# Designing a nanobody against a plant kinase domain protein

The target is a protein kinase domain-containing protein from Pentapetalae.

Target sequence: MDTYSFGVVLIELVTGKEAVYKQDGEEVLLAEAVFSAMEGGNVEAKLGCLIEPNLQAKNKMEFALCIIKLSLACLLQEPESRPSMAEVVSSLLKIQLDVQRSEPFFWNGFV

Starting nanobody, numbered sequentially like the target: QVQLQESGGGLVQAGGSLRLSCAASGRTFSIAAMGWYRQAPGKERELVATILTPELTTYADSVRGRFTIARDNAKNTVYLQMNSLNPEDTAVYYCNAIRFASRRRDDYDYWGQGTQVTVSS

The predicted pose of the binder on its target:
Amino acid sequence: MDTYSFGVVLIELVTGKEAVYKQDGEEVLLAEAVFSAMEGGNVEAKLGCLIEPNLQAKNKMEFALCIIKLSLACLLQEPESRPSMAEVVSSLLKIQLDVQRSEPFFWNGFV
Amino acid sequence: QVQLQESGGGLVQAGGSLRLSCAASGRTFSIAAMGWYRQAPGKERELVATILTPELTTYADSVRGRFTIARDNAKNTVYLQMNSLNPEDTAVYYCNAIRFASRRRDDYDYWGQGTQVTVSS
């Protein structure tokens, strides 16, 4: 699996939408819609229309935003601009570790 | 449409440093990915560094550890700090916006005029 294909998996998983979909008869590139929603203020509210409802709980929204940013980097047009799969794995492990450190009582009751 | 202007090039001795700037106008680029490229005489243009967010940067192997890309959204400017320069870094340096991959080819590539960097031994 190459970096681009993994980025598609990530952004579709977090949003529950296809990478290319139709809205009002026009094709929409999901990456552009998500990136546009991250502009300006109210990023969490704007992304609330795009992110799967199950991921919008307060303790999961920061995780979803980190995954979204990683997916956008994977979806850049130029292959050399994308992170390598080694960098993608490293980023995912860091995100997982940050979540565990931030929510120890939520996940385990005691850490 | 985005218009880009590079500056900060010049002549420098090996081991020296330069800081390049790329000012963007037109569409704001506060969240858009930006890249620095270079082209030496007789060679193809190559990617040097990219930035999507301060945490998501990439570098060509030949410059990793010596160059640092940064952006200042308040000034609509992207920078390339170049340290420990060697003669192989001699090239015209360009900045450009990096788009998301799509099936549609509606966007067109825009290149600035570039800024010459010359590193003497």

Every structure and outcome here is a computed view of the interface, not a laboratory measurement.

## 1. A33→I

Problem: If we make A33→I in the binder's CDR1 loop, do we lose predicted affinity?

Solution: Yes, predicted affinity falls. Alanine rests against target L76, while the isoleucine variant has no reliable pose. There may be too little room for a branched side chain, and the starting design remains the running best.

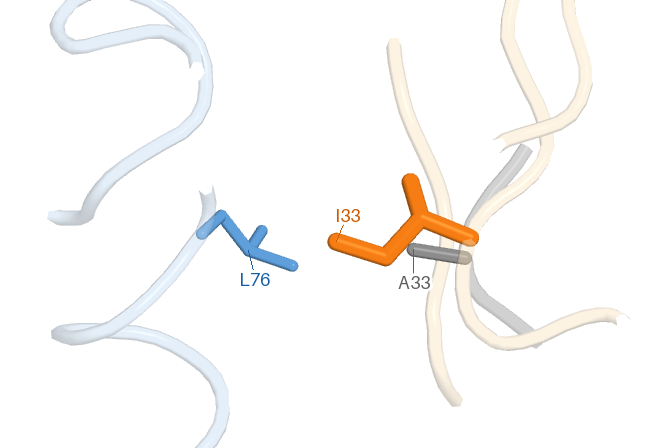
A33→I overlaid on the earlier pose near target L76, with the old side chain gray, the new one orange and target residues blue. Dashes in these pictures mark polar contacts in a single prediction; the text goes by what most predictions agree on, which may be fewer bonds.

## 2. L52→D

Problem: Is predicted binding gained or reduced with L52→D in CDR2?

Solution: Reduced, so leucine stays. It covers target F35, L72 and A73, and with aspartate the binder cannot be placed confidently. Burying a charge against this nonpolar patch is probably costly.

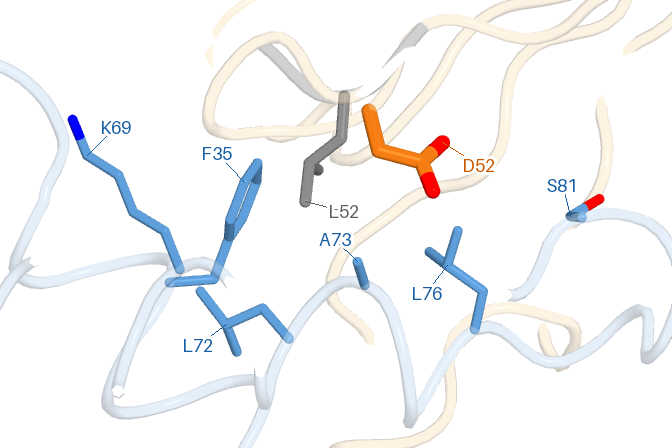
L52→D overlaid on the earlier pose, near target F35, L72 and A73.

## 3. I98→E

Problem: Would I98→E in CDR3 tighten or loosen the modelled grip on the target?

Solution: Tighten it. Isoleucine touches target L76; glutamate keeps that contact, reaches target E78 and hydrogen-bonds to S81. Elsewhere, binder L56 meets target A73 and binder R99 gains a salt bridge to target E32, while binder A101 stops packing against target Q77. Glutamate's carbon stem and polar tip may suit this border between nonpolar and polar surface. E98 joins the running best.

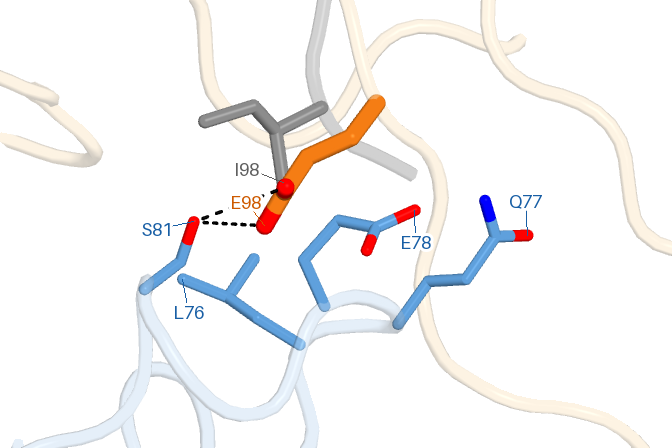
I98→E with target L76, Q77, E78 and S81.

## 4. F100→L

Problem: Does F100→L in CDR3 reduce predicted binding?

Solution: Yes, greatly. Phenylalanine nestles among target A31, E32, F35, L72, L75 and L76, whereas the leucine variant's placement is uncertain. Leucine is also hydrophobic, so the ring's size and shape probably matter. F100 stays.

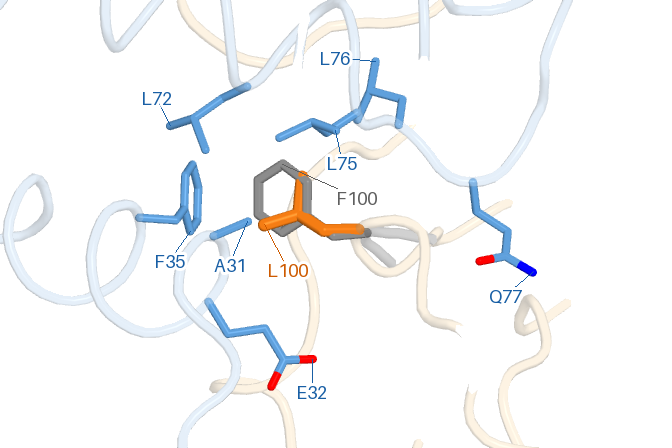
F100→L among target A31, F35, L72 and L75.

## 5. L52→Y

Problem: Frankly, is L52→Y in CDR2 bad news for predicted binding?

Solution: Yes, predicted binding suffers badly, and the change is dropped. Leucine's fit against target F35, L72 and A73 gives way to an unsettled pose. Together with the aspartate result, this suggests a site suited to a medium-sized, nonpolar side chain.

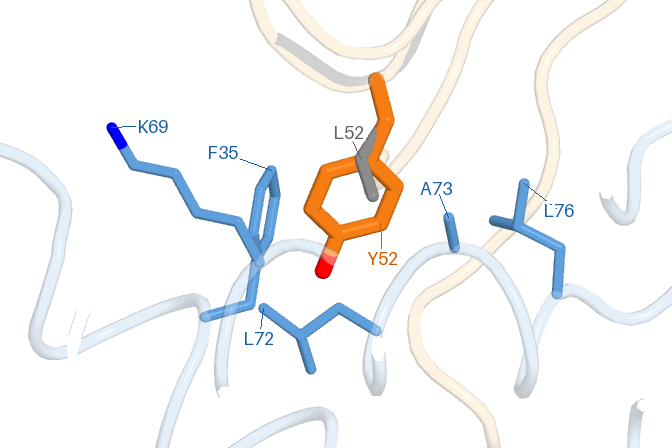
L52→Y overlaid on the earlier pose, near target F35, L72 and A73.

## 6. F100→M

Problem: If we make F100→M in CDR3, do we lose computed affinity?

Solution: Yes, it falls steeply, so F100 stays. No trustworthy pose shows methionine taking over the pocket around target F35 and L72. A flexible chain may be a poor substitute for a broad, rigid ring.

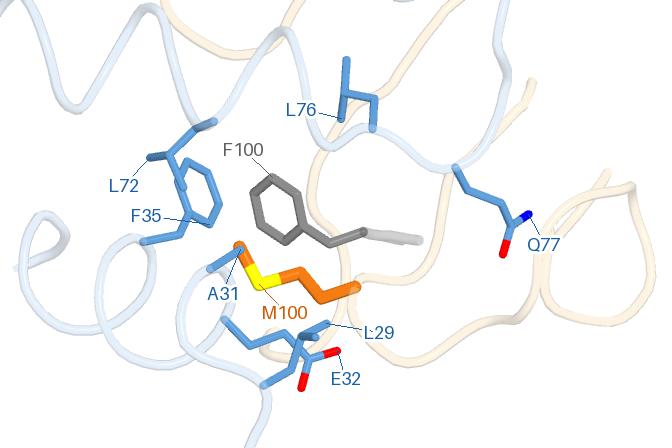
F100→M overlaid on the earlier pose, near target A31, F35 and L72.

## 7. A32→M

Problem: Is predicted binding gained or reduced with A32→M in CDR1?

Solution: Reduced, and alanine is kept. It only grazes target F35 and L76, and the longer methionine leaves the pose in doubt. Crowding is possible, but such light contacts do not explain the loss.

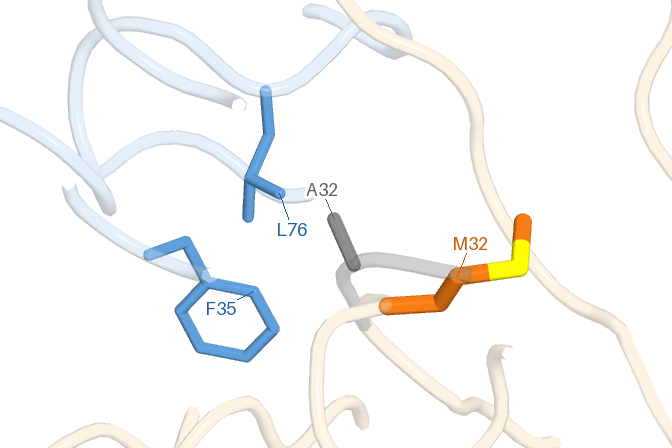
A32→M overlaid on the earlier pose, near target F35 and L76.

## 8. E55→Q

Problem: Would E55→Q in CDR2 tighten or loosen the modelled grip?

Solution: Neither, likely. Glutamate forms a salt bridge with target K69, which neutral glutamine merely brushes. The bridge seems to add little, perhaps because water competes for both charges. The running best keeps E55.

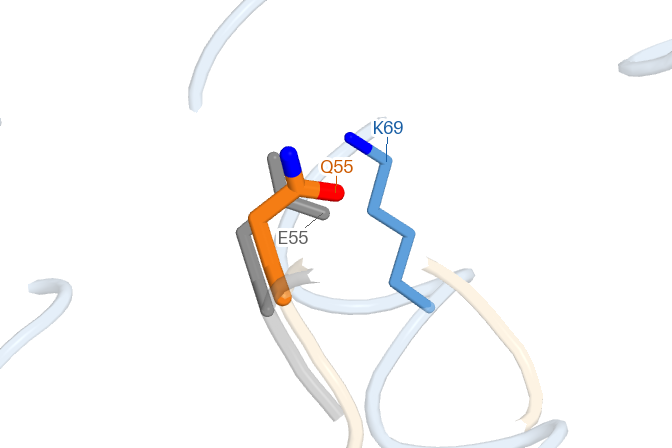
E55→Q beside target K69.

## 9. R99→Q

Problem: Does R99→Q in CDR3 reduce predicted binding?

Solution: No, it holds about level. The salt bridge to target E32 disappears, but the backbone hydrogen bond with target Q77 survives. Binder S102 gains contact with target L29, while binder L47 and L56 lose target E80 and A73, respectively. The backbone may matter more here than the charge. R99 stays.

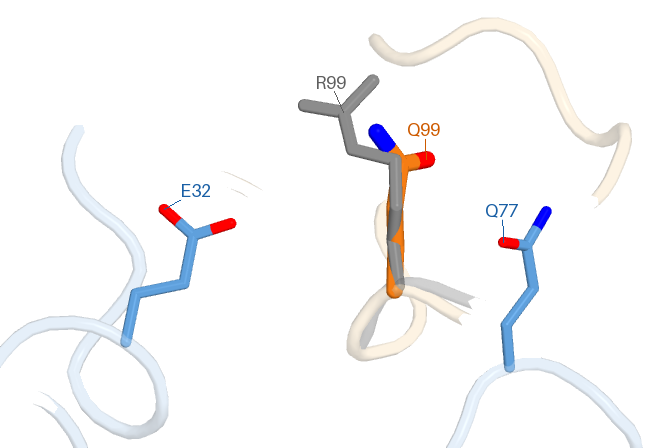
R99→Q with target E32 and Q77.

## 10. L56→Q

Problem: Is L56→Q in CDR2 bad news for predicted binding?

Solution: Yes, very bad news, and the change is discarded. Leucine lies against target K69 and A73, while the glutamine variant has no dependable placement. A polar amide probably cannot replace that nonpolar packing surface.

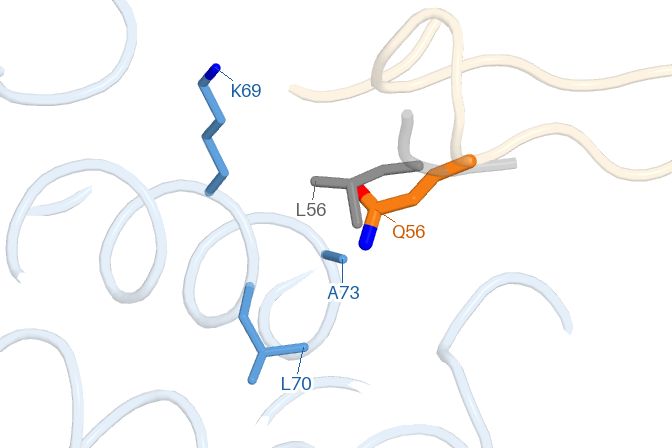
L56→Q near target K69, L70 and A73.

## 11. F100→I

Problem: If we make F100→I in CDR3, do we lose predicted affinity?

Solution: Yes, a great deal, so F100 remains. With isoleucine replacing the ring between target F35, L72 and their neighbors, the pose becomes uncertain. As with leucine and methionine, hydrophobicity alone appears insufficient.

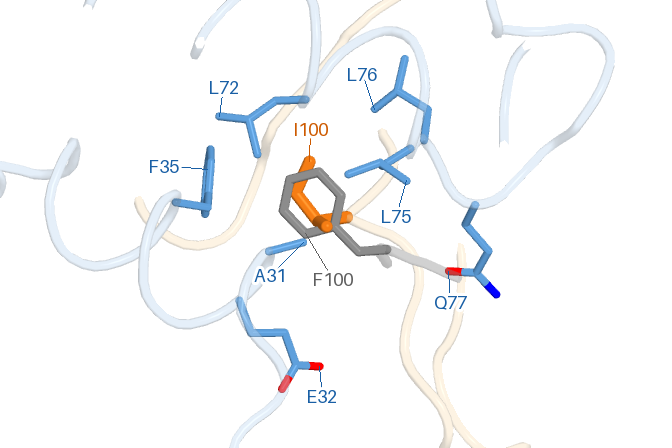
F100→I among target F35, L72, L75 and L76.

## 12. T58→K

Problem: Is predicted binding gained or reduced with T58→K in CDR2?

Solution: Gained. Threonine hydrogen-bonds to the backbone of target S81. Lysine instead lies against S81, bonds to the backbone of target E80 and R82, and forms a salt bridge with target E87, although binder L56 loses target A73. Its longer reach probably brings a charged donor to more oxygen atoms. K58 joins E98 in the running best.

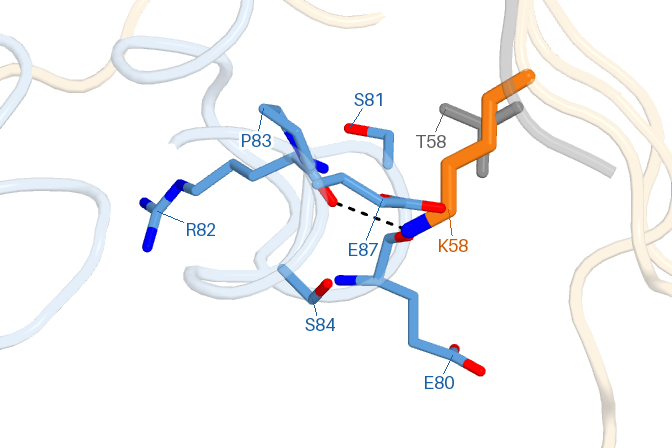
T58→K with target E80, S81, R82 and E87.

## 13. L52→Y

Problem: With K58 in place, would L52→Y in CDR2 tighten or loosen the modelled grip?

Solution: Loosen it severely, so L52 stays. Again, no convincing pose replaces leucine's packing against target F35, L72 and A73. Tyrosine may still be too bulky.

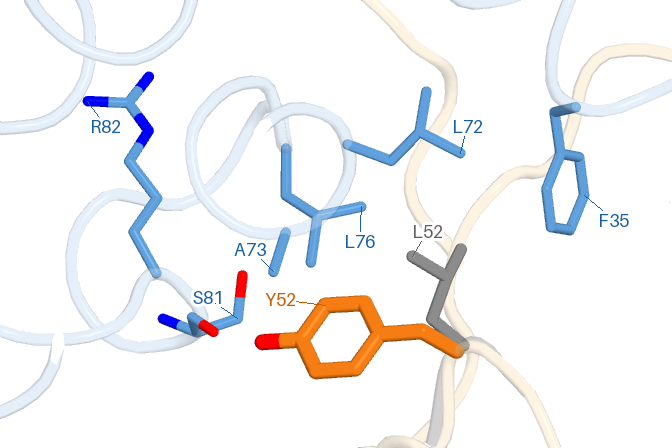
L52→Y overlaid on the earlier pose, near target F35, L72, A73 and S81.

## 14. F100→N

Problem: Does F100→N in CDR3 reduce predicted binding?

Solution: Yes, sharply, and F100 is retained. The asparagine variant cannot be positioned with confidence. Being small and polar, asparagine probably offers neither the shape nor the chemistry for the pocket lined by target F35, L72 and L75.

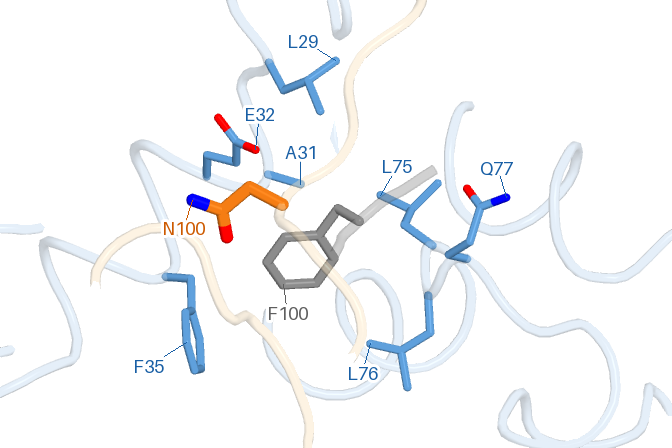
F100→N overlaid on the earlier pose, near target F35, L75 and L76.

## 15. L56→Y

Problem: Frankly, is L56→Y in CDR2 bad news for predicted binding?

Solution: No, good news: predicted binding rises. Leucine touches target K69, whereas tyrosine lies against target A73 and P83 and hydrogen-bonds to the backbone of S81. Binder K58 gains packing with target E80 but loses its bridge to E87, and binder R105 loses its bridge to target E32. Unlike glutamine, tyrosine carries its polar group on a broad nonpolar ring, which may explain their opposite outcomes. Y56 joins the running best.

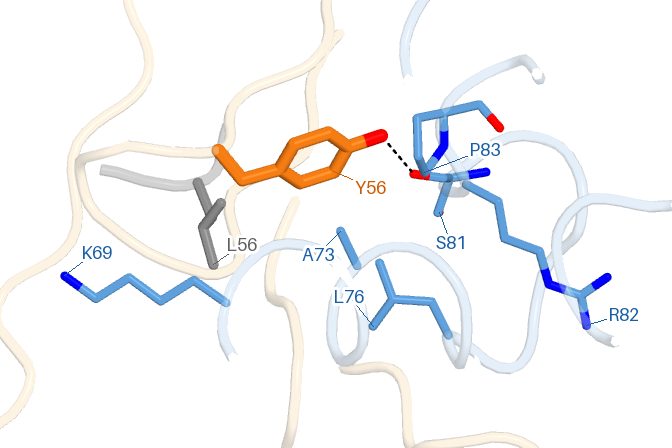
L56→Y with target K69, A73, S81 and P83.

## 16. F100→L

Problem: If we make F100→L in CDR3 with Y56 and K58 present, do we lose predicted affinity?

Solution: Yes, it falls heavily, so F100 stays. Leucine keeps target A31, F35, L72 and L75 but misses E32 and L76. Binder L52 also loses target F35, and binder K58 stops packing against target E80 and S81. Binder A32 now touches target F35, framework Y37 hydrogen-bonds to target S81, and K58 regains its bridge to target E87. These gains apparently cannot offset a less completely filled pocket.

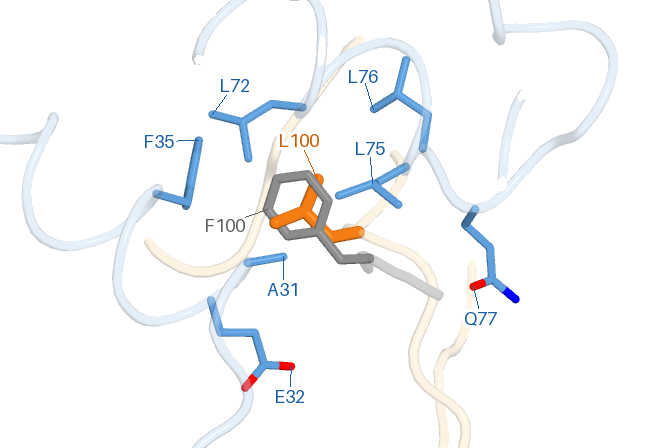
F100→L among target A31, E32, F35, L72, L75 and L76.

## The resulting design

The best design overall combines I98→E, T58→K and L56→Y. It has a confidently modelled interface and is predicted to bind far better than the start.

Final sequence: QVQLQESGGGLVQAGGSLRLSCAASGRTFSIAAMGWYRQAPGKERELVATILTPEYTKYADSVRGRFTIARDNAKNTVYLQMNSLNPEDTAVYYCNAERFASRRRDDYDYWGQGTQVTVSS

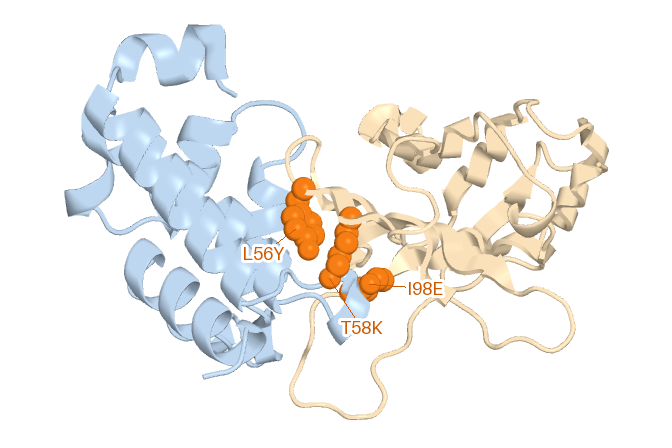
The final complex, with the target pale blue, the binder pale orange and the changed side chains as orange spheres.

## What this target wants from a binder

The predictions favor a closely fitted hydrophobic core. Binder F100 fills the pocket around target F35, L72, L75 and L76, and binder L52 covers the adjoining patch. Position 100 appears to need its aromatic ring, and position 52 a medium-sized nonpolar side chain.

Around that core, they favor side chains that both pack and hydrogen-bond along the target stretch from Q77 to P83: tyrosine at binder position 56, lysine at 58 and glutamate at 98. All reach the target's backbone in the final model, where E98 bonds to that of Q77 and E78. The salt bridges from binder E55 and R99 each seem dispensable.

The predictions argue against aliphatic or small polar replacements at binder position 100, aspartate or tyrosine at 52, glutamine at 56, and bulky replacements for the alanines at 32 and 33.